# Recognition of a GNAT Family Acetyltransferase by a Minibinder

An aspartate projected from a helix of the target, a GNAT family acetyltransferase, where it met both an arginine and a tyrosine of an 88-residue minibinder. All structures and binding changes described here were computed from predicted interfaces, and none was measured.

Target sequence: MYVRDAKNREEVWLLDHIEEMGLDASAFRSRDYVIAIDEADNEKAGFGRIRIHRTDDAEICELTSIGVLDRWRGQGVGAHVIERLVEYAGDQGFDEVYSLTDEADYLQQFGFERIEVAQLPEKLRERLTTKQENIQPDAVPVRLAVDRFELPQRFRDAFKEAAAGAAEEAEPEEGPEDFGIDPDEATYKYDTGR

Starting binder: QEFDYSDMDEEDFPRLLQYQLKALRRLQRIQNSPEGFSEENREELREAIEEVREFSEFLANNPNLSDEARALAAEVQAAIASIEARGI

Computed backbone of the complex, before any changes:
């Protein structure tokens, strides 16, 4: 499985899935998207957008419209889409990437941090209000320093196993019970390095 | 940077035009609101509208365009003209 830039022929496929998943289609441009492809069946597994906002004073990089098809959930597809988009942002010279998301806990696994609305560029404050009113009422702002991006090994392992033709159950969120840690013994547990 | 529409299936033209028309109708509602377009968004809006116009011109050169696609393209052009007449 690999992630590549979207092609013009994929405009309708992207728009259909964005609408079905209730994602943000504002100012749609297929060339802002990447698509995850399953090599075994040549199937589209997921997608995501990096959007560059140009203002009088700055260029602002936003990660948005990330979707994973149900068949491919829990296999590290979303994580690798994010990795490709952050890599693109770094290659374009951005130090920071923003997202306006109702999945902040998921993004925090990759080094995103929740920020206050006042820490957003003005352009993104307006977009957050619009997004909350029309698409995702629970959307919150997060920010990533590009040089602090991390992809946890569990997502790389899941993605590698998917490419080998093995499929695993969806893993939408990680909890202590998922690693055999007893919650009644939570005072003794800690991770060893992420 | 020129868009290559030759890679698209002609069966997709009506659905793409429907998405474009939906977006243009939303812009018309914003334009008609008391706030109107924000000054920060105007250049991005001009660029987006120009891309839709370029697709319309691409379609105008297709002698085999379906009746559905032709009708939708006409609606798209009318929406663009309305937005531009009021000013972006």
């Amino acid at each position: 499985m690999y992630v590549r830039d979207a092609k013009n022929r994929e405009e309708v496929w992207l728009l259909d899935h964005i609408e079905e998943m209730g994602l943000d289609a504002s100012a749609f441009r297929s060339r802002d998207y990447v698509i995850a492809i399953d090599e075994a069946d040549n199937e589209k597994a997921g997608f995501g957008r990096i959007r560059i906002h140009r203002t009088d004073d700055a260029e602002i990089c936003e990660l948005t419209s990330i979707g994973v098809l149900d068949r491919w959930r829990g296999q590290g597809v979303g994580a690798h889409v994010i990795e490709r988009l952050v890599e693109y942002a770094g290659d374009q010279g951005f130090d920071e990437v923003y997202s306006l998301t109702d999945e902040a806990d998921y993004l925090q696994q990759f080094g995103f941090e929740r920020i206050e609305v006042a820490q957003l560029p003005e352009k993104l404050r307006e977009r957050l209000t619009t997004k909350q009113e029309n698409i995702q009422p629970d959307a919150v702002p997060v920010r990533l320093a590009v040089d602090r991006f991390e992809l946890p090994q569990r997502f790389r392992d899941a993605f590698k196993e998917a490419a080998a033709g093995a499929a695993e159950e969806a893993e939408p969120e990680e909890g202590p019970e998922d690693f055999g840690i007893d919650p009644d013994e939570a005072t003794y547990k800690y991770d060893t390095g992420r | 940077q020129e868009f290559d529409y030759s890679d698209m299936d002609e069966e997709d033209f009506p659905r793409l035009l429907q998405y474009q028309l939906k977006a243009l109708r939303r812009l018309q509602r914003i334009q008609n609101s008391p706030e109107g377009f924000s000054e920060e968004n105007r250049e991005e809006l001009r660029e987006a509208i120009e891309e839709v116009r370029e697709f319309s011109e691409f379609l105008a050169n297709n002698p085999n365009l379906s009746d559905e696609a032709r009708a939708l393209a006409a609606e798209v052009q009318a929406a663009i003209a309305s937005i531009e007449a009021r000013g972006i």

Each mutant was compared with the parent sequence, meaning the best design up to that point. All mutations were in the binder.

## p.Asp4Gly + p.Tyr19Arg

Asp4, in the binder's N-terminal loop, made a backbone hydrogen bond to target Asn8. Tyr19, in its first helix, rested against target Leu15 and hydrogen-bonded to target Asp16 and Glu19. Once p.Asp4Gly + p.Tyr19Arg was introduced, predicted binding became weaker. No reliable pose emerged, and the two effects could not be separated. Neither mutation was kept.

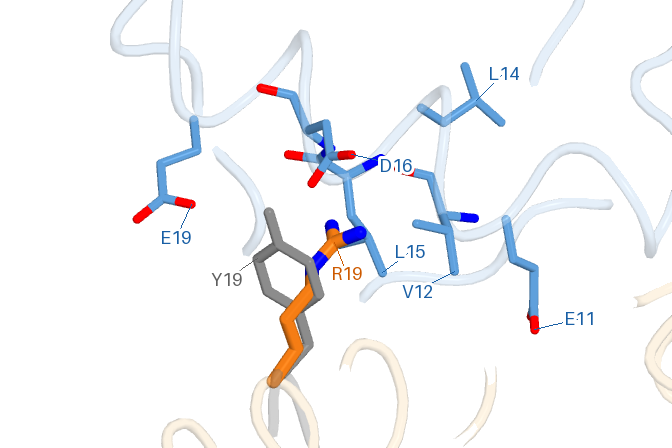
Mutation p.Tyr19Arg laid onto the parent's pose, with the old side chain gray, the new one orange and target residues, including Leu15, Asp16 and Glu19, blue. In every panel, a dashed line is a polar contact in that particular model; a bond that most other predictions lack is treated as absent in the text.

## p.Glu47Val

Glu47, in the binder's second helix, had no persistent contact with the target. Following p.Glu47Val, the modelled complex was about equally stable. Valine found no partner either, which probably explained the indifference, and the parent sequence stood.

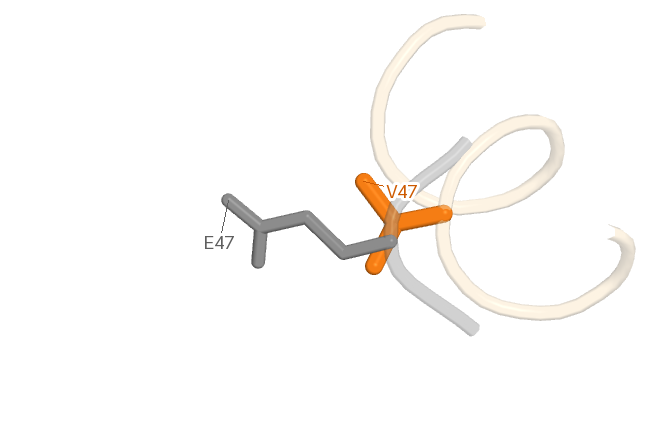
Mutation p.Glu47Val, with no target residue near enough to draw.

## p.Asp7Tyr

Asp7 of the binder's loop formed a salt bridge with target Arg9. When p.Asp7Tyr was assessed, the mutant outperformed the parent sequence in predicted binding and replaced it. Tyrosine lay against Arg9, and the binder adopted a different pose. Aromatic rings pair well with arginine, and shedding a charge may have eased repulsion within this acidic loop, although the shift in pose made any local explanation uncertain.

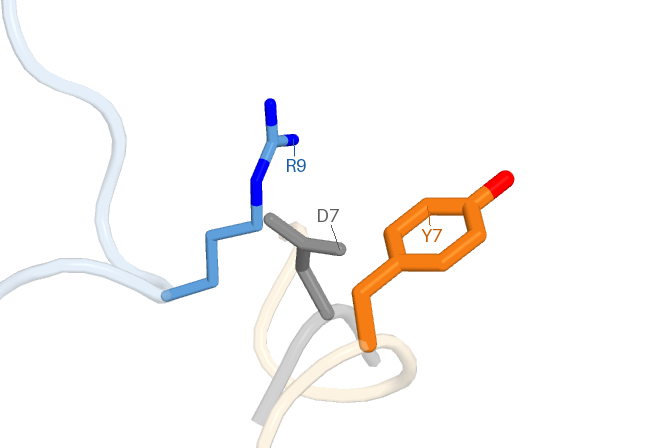
Mutation p.Asp7Tyr beside target Arg9, with the old binder laid onto the new pose.

## p.Tyr19Phe + p.Glu43Lys

In the new pose, binder Tyr19 contacted target Leu15 and Asp16 and hydrogen-bonded to the latter. Glu43, in the binder's second helix, formed salt bridges with target Arg51 and Lys123. With p.Tyr19Phe + p.Glu43Lys, the binder was expected to bind far less avidly, and the pair was rejected. The mutant could not be placed with confidence. Losing the hydroxyl, bringing a lysine toward two positive residues, or both could have been responsible.

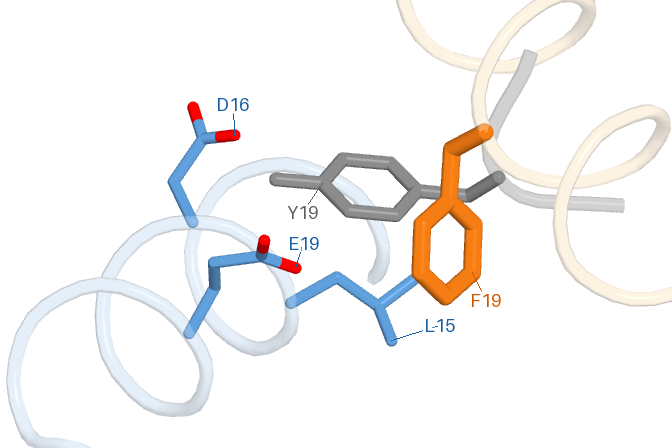
Mutation p.Tyr19Phe laid onto the parent's pose, near target Leu15, Asp16 and Glu19.

## p.Glu44Asn

Glu44, also in the binder's second helix, leaned on Ala27 in a target loop. The prediction for p.Glu44Asn was much poorer binding, and the mutation was dropped. No dependable pose was obtained. The alanine contact alone hardly explained so large a loss, but the negative charge may have complemented nearby target Arg51.

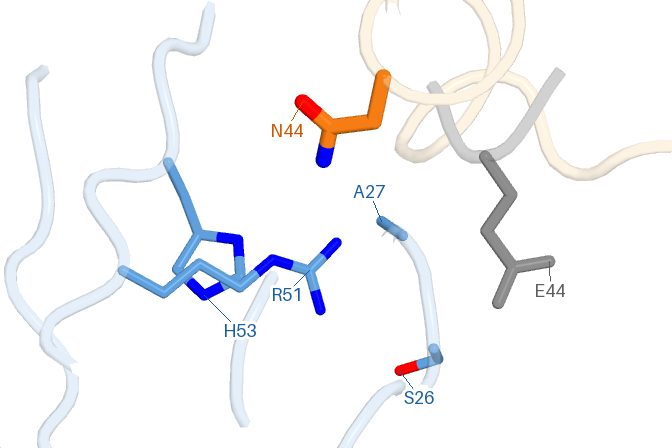
Mutation p.Glu44Asn laid onto the parent's pose, near target Ser26, Ala27, Arg51 and His53.

## p.Tyr19Phe

This mutation removed only the hydroxyl of binder Tyr19, which hydrogen-bonded to target Asp16, and preserved the ring that met target Leu15. Alone, p.Tyr19Phe greatly weakened predicted binding and was discarded. The binder again lacked a well-defined pose. The hydroxyl therefore appeared to be an anchor, and its removal could have sufficed to explain the earlier double mutant, leaving the effect of p.Glu43Lys unknown.

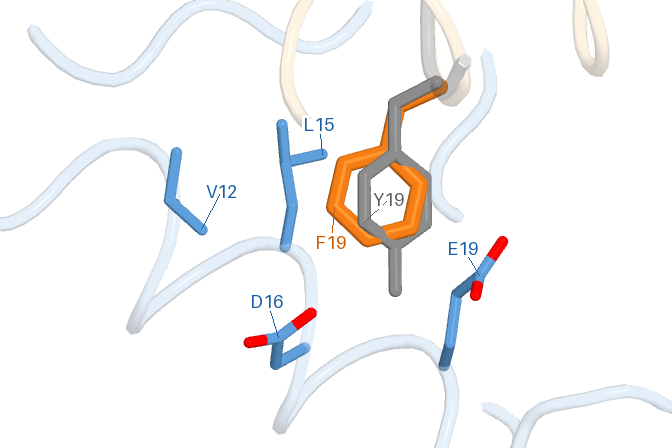
Mutation p.Tyr19Phe with target Val12, Leu15, Asp16 and Glu19.

## p.Phe3Asn

Phe3, near the start of the binder's loop, held no lasting contact with the target. Once p.Phe3Asn was introduced, the design became a tighter binder in the model and was carried forward. Asparagine grazed target Asn8, while binder Met8 lost its contact with target Val12. A small polar residue may have suited this edge better than an unengaged aromatic ring, though the contacts explained little.

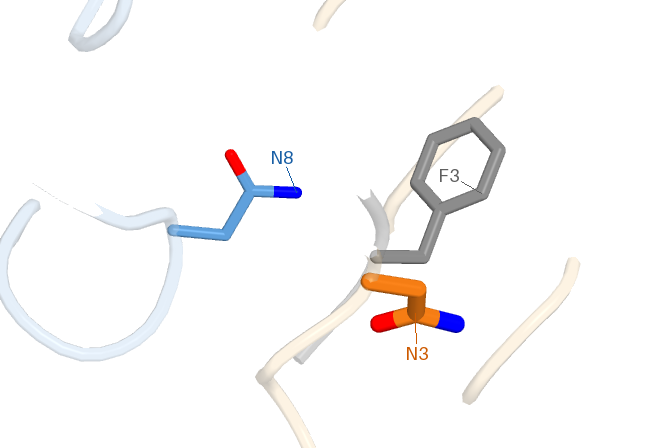
Mutation p.Phe3Asn beside target Asn8.

## p.Asn62Tyr

Asn62 lay in a later binder loop and had no regular partner on the target. Following p.Asn62Tyr, the computed stability of the complex was essentially unchanged. Tyrosine likewise stayed clear of the interface, apparently too distant to matter, and was not retained.

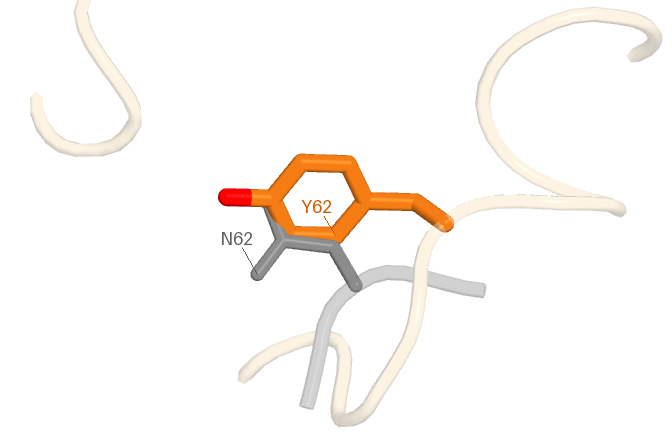
Mutation p.Asn62Tyr, with no target residue within drawing range.

## p.Asp4Ile + p.Glu51Ala

Binder Asp4 now contacted target Lys7 and Arg9, forming a salt bridge with the arginine. Glu51, in the binder's second helix, paired with target Arg31 but sat near the like charge of target Glu11. On assessment, p.Asp4Ile + p.Glu51Ala fell far below the parent sequence in predicted binding and was set aside.

Isoleucine nestled against target Asn8 and made a backbone hydrogen bond to it, alanine made no stable contact, and binder Leu16 moved from target Val12 to Glu11. The lost salt bridges probably outweighed any relief of repulsion, but neither mutation could be blamed individually.

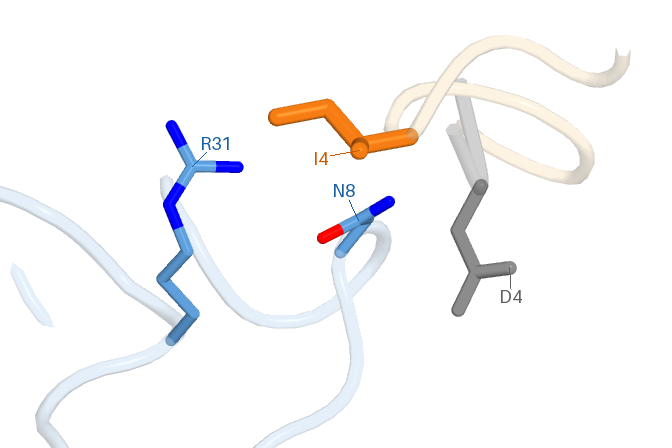
Mutation p.Asp4Ile near target Asn8 and Arg31, with the old binder laid onto the new pose.

## p.Tyr7Gly

Tyr7 of the binder's loop lay against target Arg9. With p.Tyr7Gly, the binder was predicted to bind far more avidly, and it became the parent sequence. Glycine only brushed Arg9, but the loop's contacts were rearranged. Binder Gln1 gained a backbone hydrogen bond to target Arg31, and binder Asn3 settled against target Asn8 with a hydrogen bond. Binder Asp4 gave up its packing against target Lys7 and Arg9, and binder Tyr5 its hydrogen bond to target Glu11.

Glycine's backbone freedom plausibly allowed a better fit. Since tyrosine had itself surpassed aspartate, the position seemed to favor neutrality and flexibility over direct pairing with Arg9.

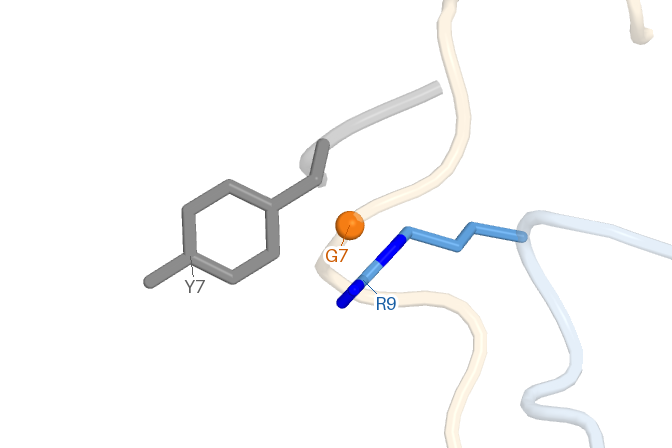
Mutation p.Tyr7Gly beside target Arg9.

## p.Arg15Asn

Arg15, in the binder's first helix, lay across target Val12 and formed a salt bridge with target Asp16. For p.Arg15Asn, the computed result was much weaker binding, so arginine stayed. No trustworthy pose was found. Asparagine, short and neutral, presumably could supply neither the reach over the valine nor the charge for the aspartate.

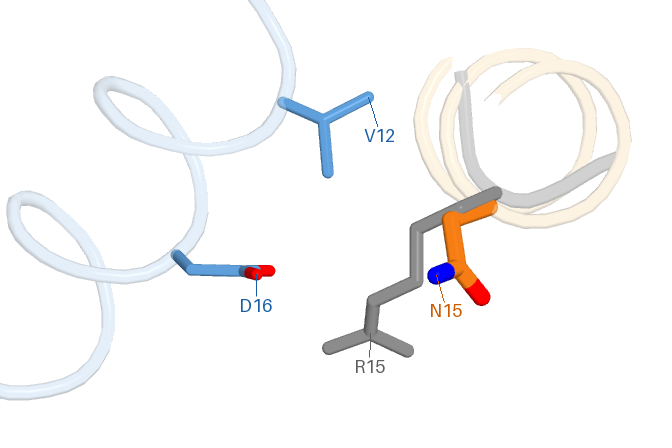
Mutation p.Arg15Asn laid onto the parent's pose, near target Val12 and Asp16.

## p.Phe13Met + p.Glu47Val

Phe13, in the binder's first helix, made no consistent target contact, whereas binder Glu47 by now formed a salt bridge with target Arg29. Together, p.Phe13Met + p.Glu47Val strengthened predicted binding, and both were kept. Methionine remained unengaged, while valine rested on target Ala27.

That nonpolar contact may have repaid the lost salt bridge. Valine had been neutral in the starting pose, where it had no partner, so its value perhaps depended on the pose. A contribution from methionine could not be excluded.

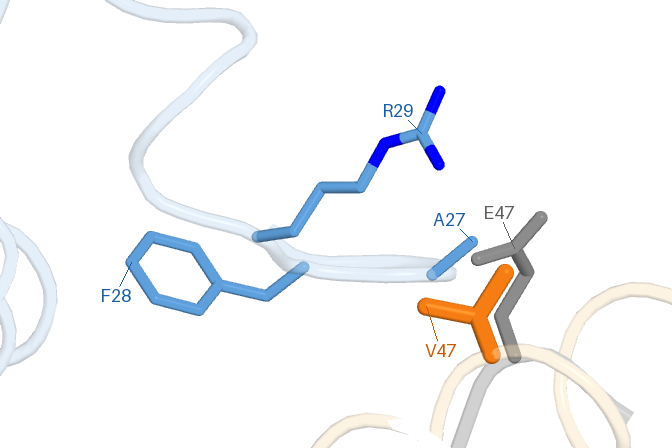
Mutation p.Glu47Val with target Ala27, Phe28 and Arg29.

## p.Glu51Met

Binder Glu51 now leaned on target Arg29 and remained close to target Glu11. Once p.Glu51Met was introduced, modelled binding was neither appreciably tighter nor weaker, and the parent sequence was retained. Methionine preserved the Arg29 contact without the like-charge pairing. Binder Asn3 and Asp4 lost hydrogen bonds to target Asn8, while binder Asp4 and Ser6 gained backbone hydrogen bonds to target Arg9. These exchanges may have cancelled out.

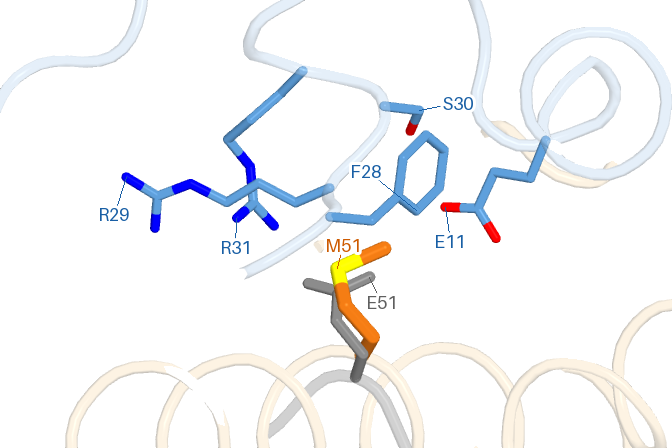
Mutation p.Glu51Met with target Glu11, Arg29 and Arg31 among its neighbors.

## p.Ser6Asp + p.Glu44Ser

Ser6 of the binder's loop lightly touched target Arg9, and binder Glu44 lay against target Ser26 and Ala27. Following p.Ser6Asp + p.Glu44Ser, the predicted complex was far less stable, and neither mutation was adopted. The new aspartate made a backbone hydrogen bond to Arg9, the new serine reached only Ala27, and binder Asp4 lost its backbone hydrogen bond to target Asn8. The resemblance to p.Glu44Asn suggested a need for glutamate's length or charge, although p.Ser6Asp may also have been costly.

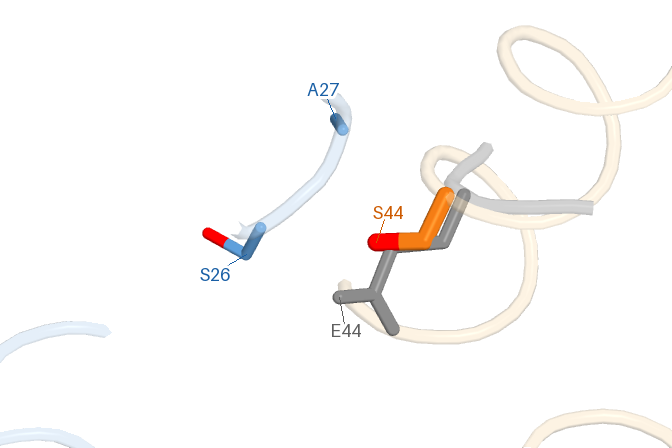
Mutation p.Glu44Ser beside target Ser26 and Ala27.

## p.Gly7Tyr

Binder Gly7 made only glancing contact with target Arg9. When p.Gly7Tyr was assessed, the mutant underperformed the parent sequence in predicted binding, and glycine remained. The restored ring scarcely reached Arg9. Binder Glu50 gained a salt bridge with target Arg31, but binder Asn3 and Asp4 lost their hydrogen bonds to target Asn8, consistent with glycine helping the loop to fit.

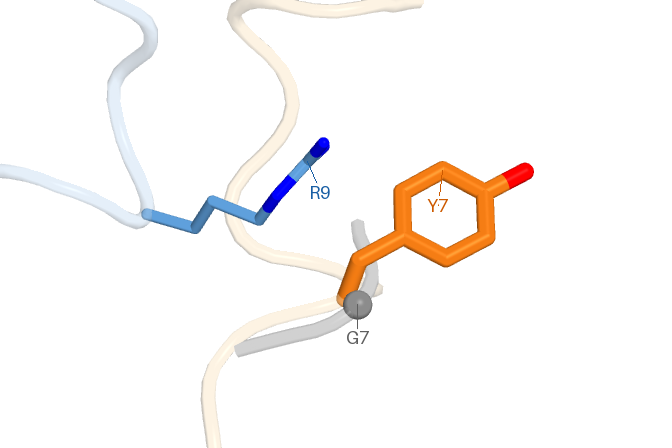
Mutation p.Gly7Tyr beside target Arg9.

## The resulting design and the target's preferences

The best design carried p.Phe3Asn + p.Asp7Gly + p.Phe13Met + p.Glu47Val. It was predicted to bind far better than the starting binder, with a confidently modelled interface.

Final binder: QENDYSGMDEEDMPRLLQYQLKALRRLQRIQNSPEGFSEENREELRVAIEEVREFSEFLANNPNLSDEARALAAEVQAAIASIEARGI

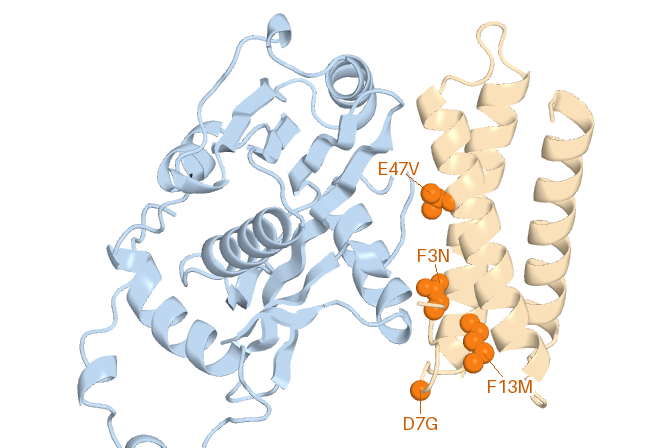
The whole final complex, with the target pale blue, the binder pale orange and side chains that differ from the start as orange spheres.

The predictions favored a first helix that presented Arg15 and Tyr19 to target Asp16 while covering target Val12 and Leu15, with binder Lys22 paired to target Glu19. In the second helix, they favored Glu44 against target Ser26 and Ala27, while binder Glu40 met target Arg51, Lys123 and Arg127. Binder Val47 was favored together with Met13, and position 51 accepted glutamate or methionine. In the binder's loop, a small polar Asn3 and a flexible Gly7 were preferred, accompanying hydrogen bonds to target Asn8 and Arg31.

The predictions disfavored removing the binder's Tyr19 hydroxyl, replacing Arg15 or Glu44 with shorter neutral residues, removing the acids at positions 4 and 51 together, and restoring bulk at position 7.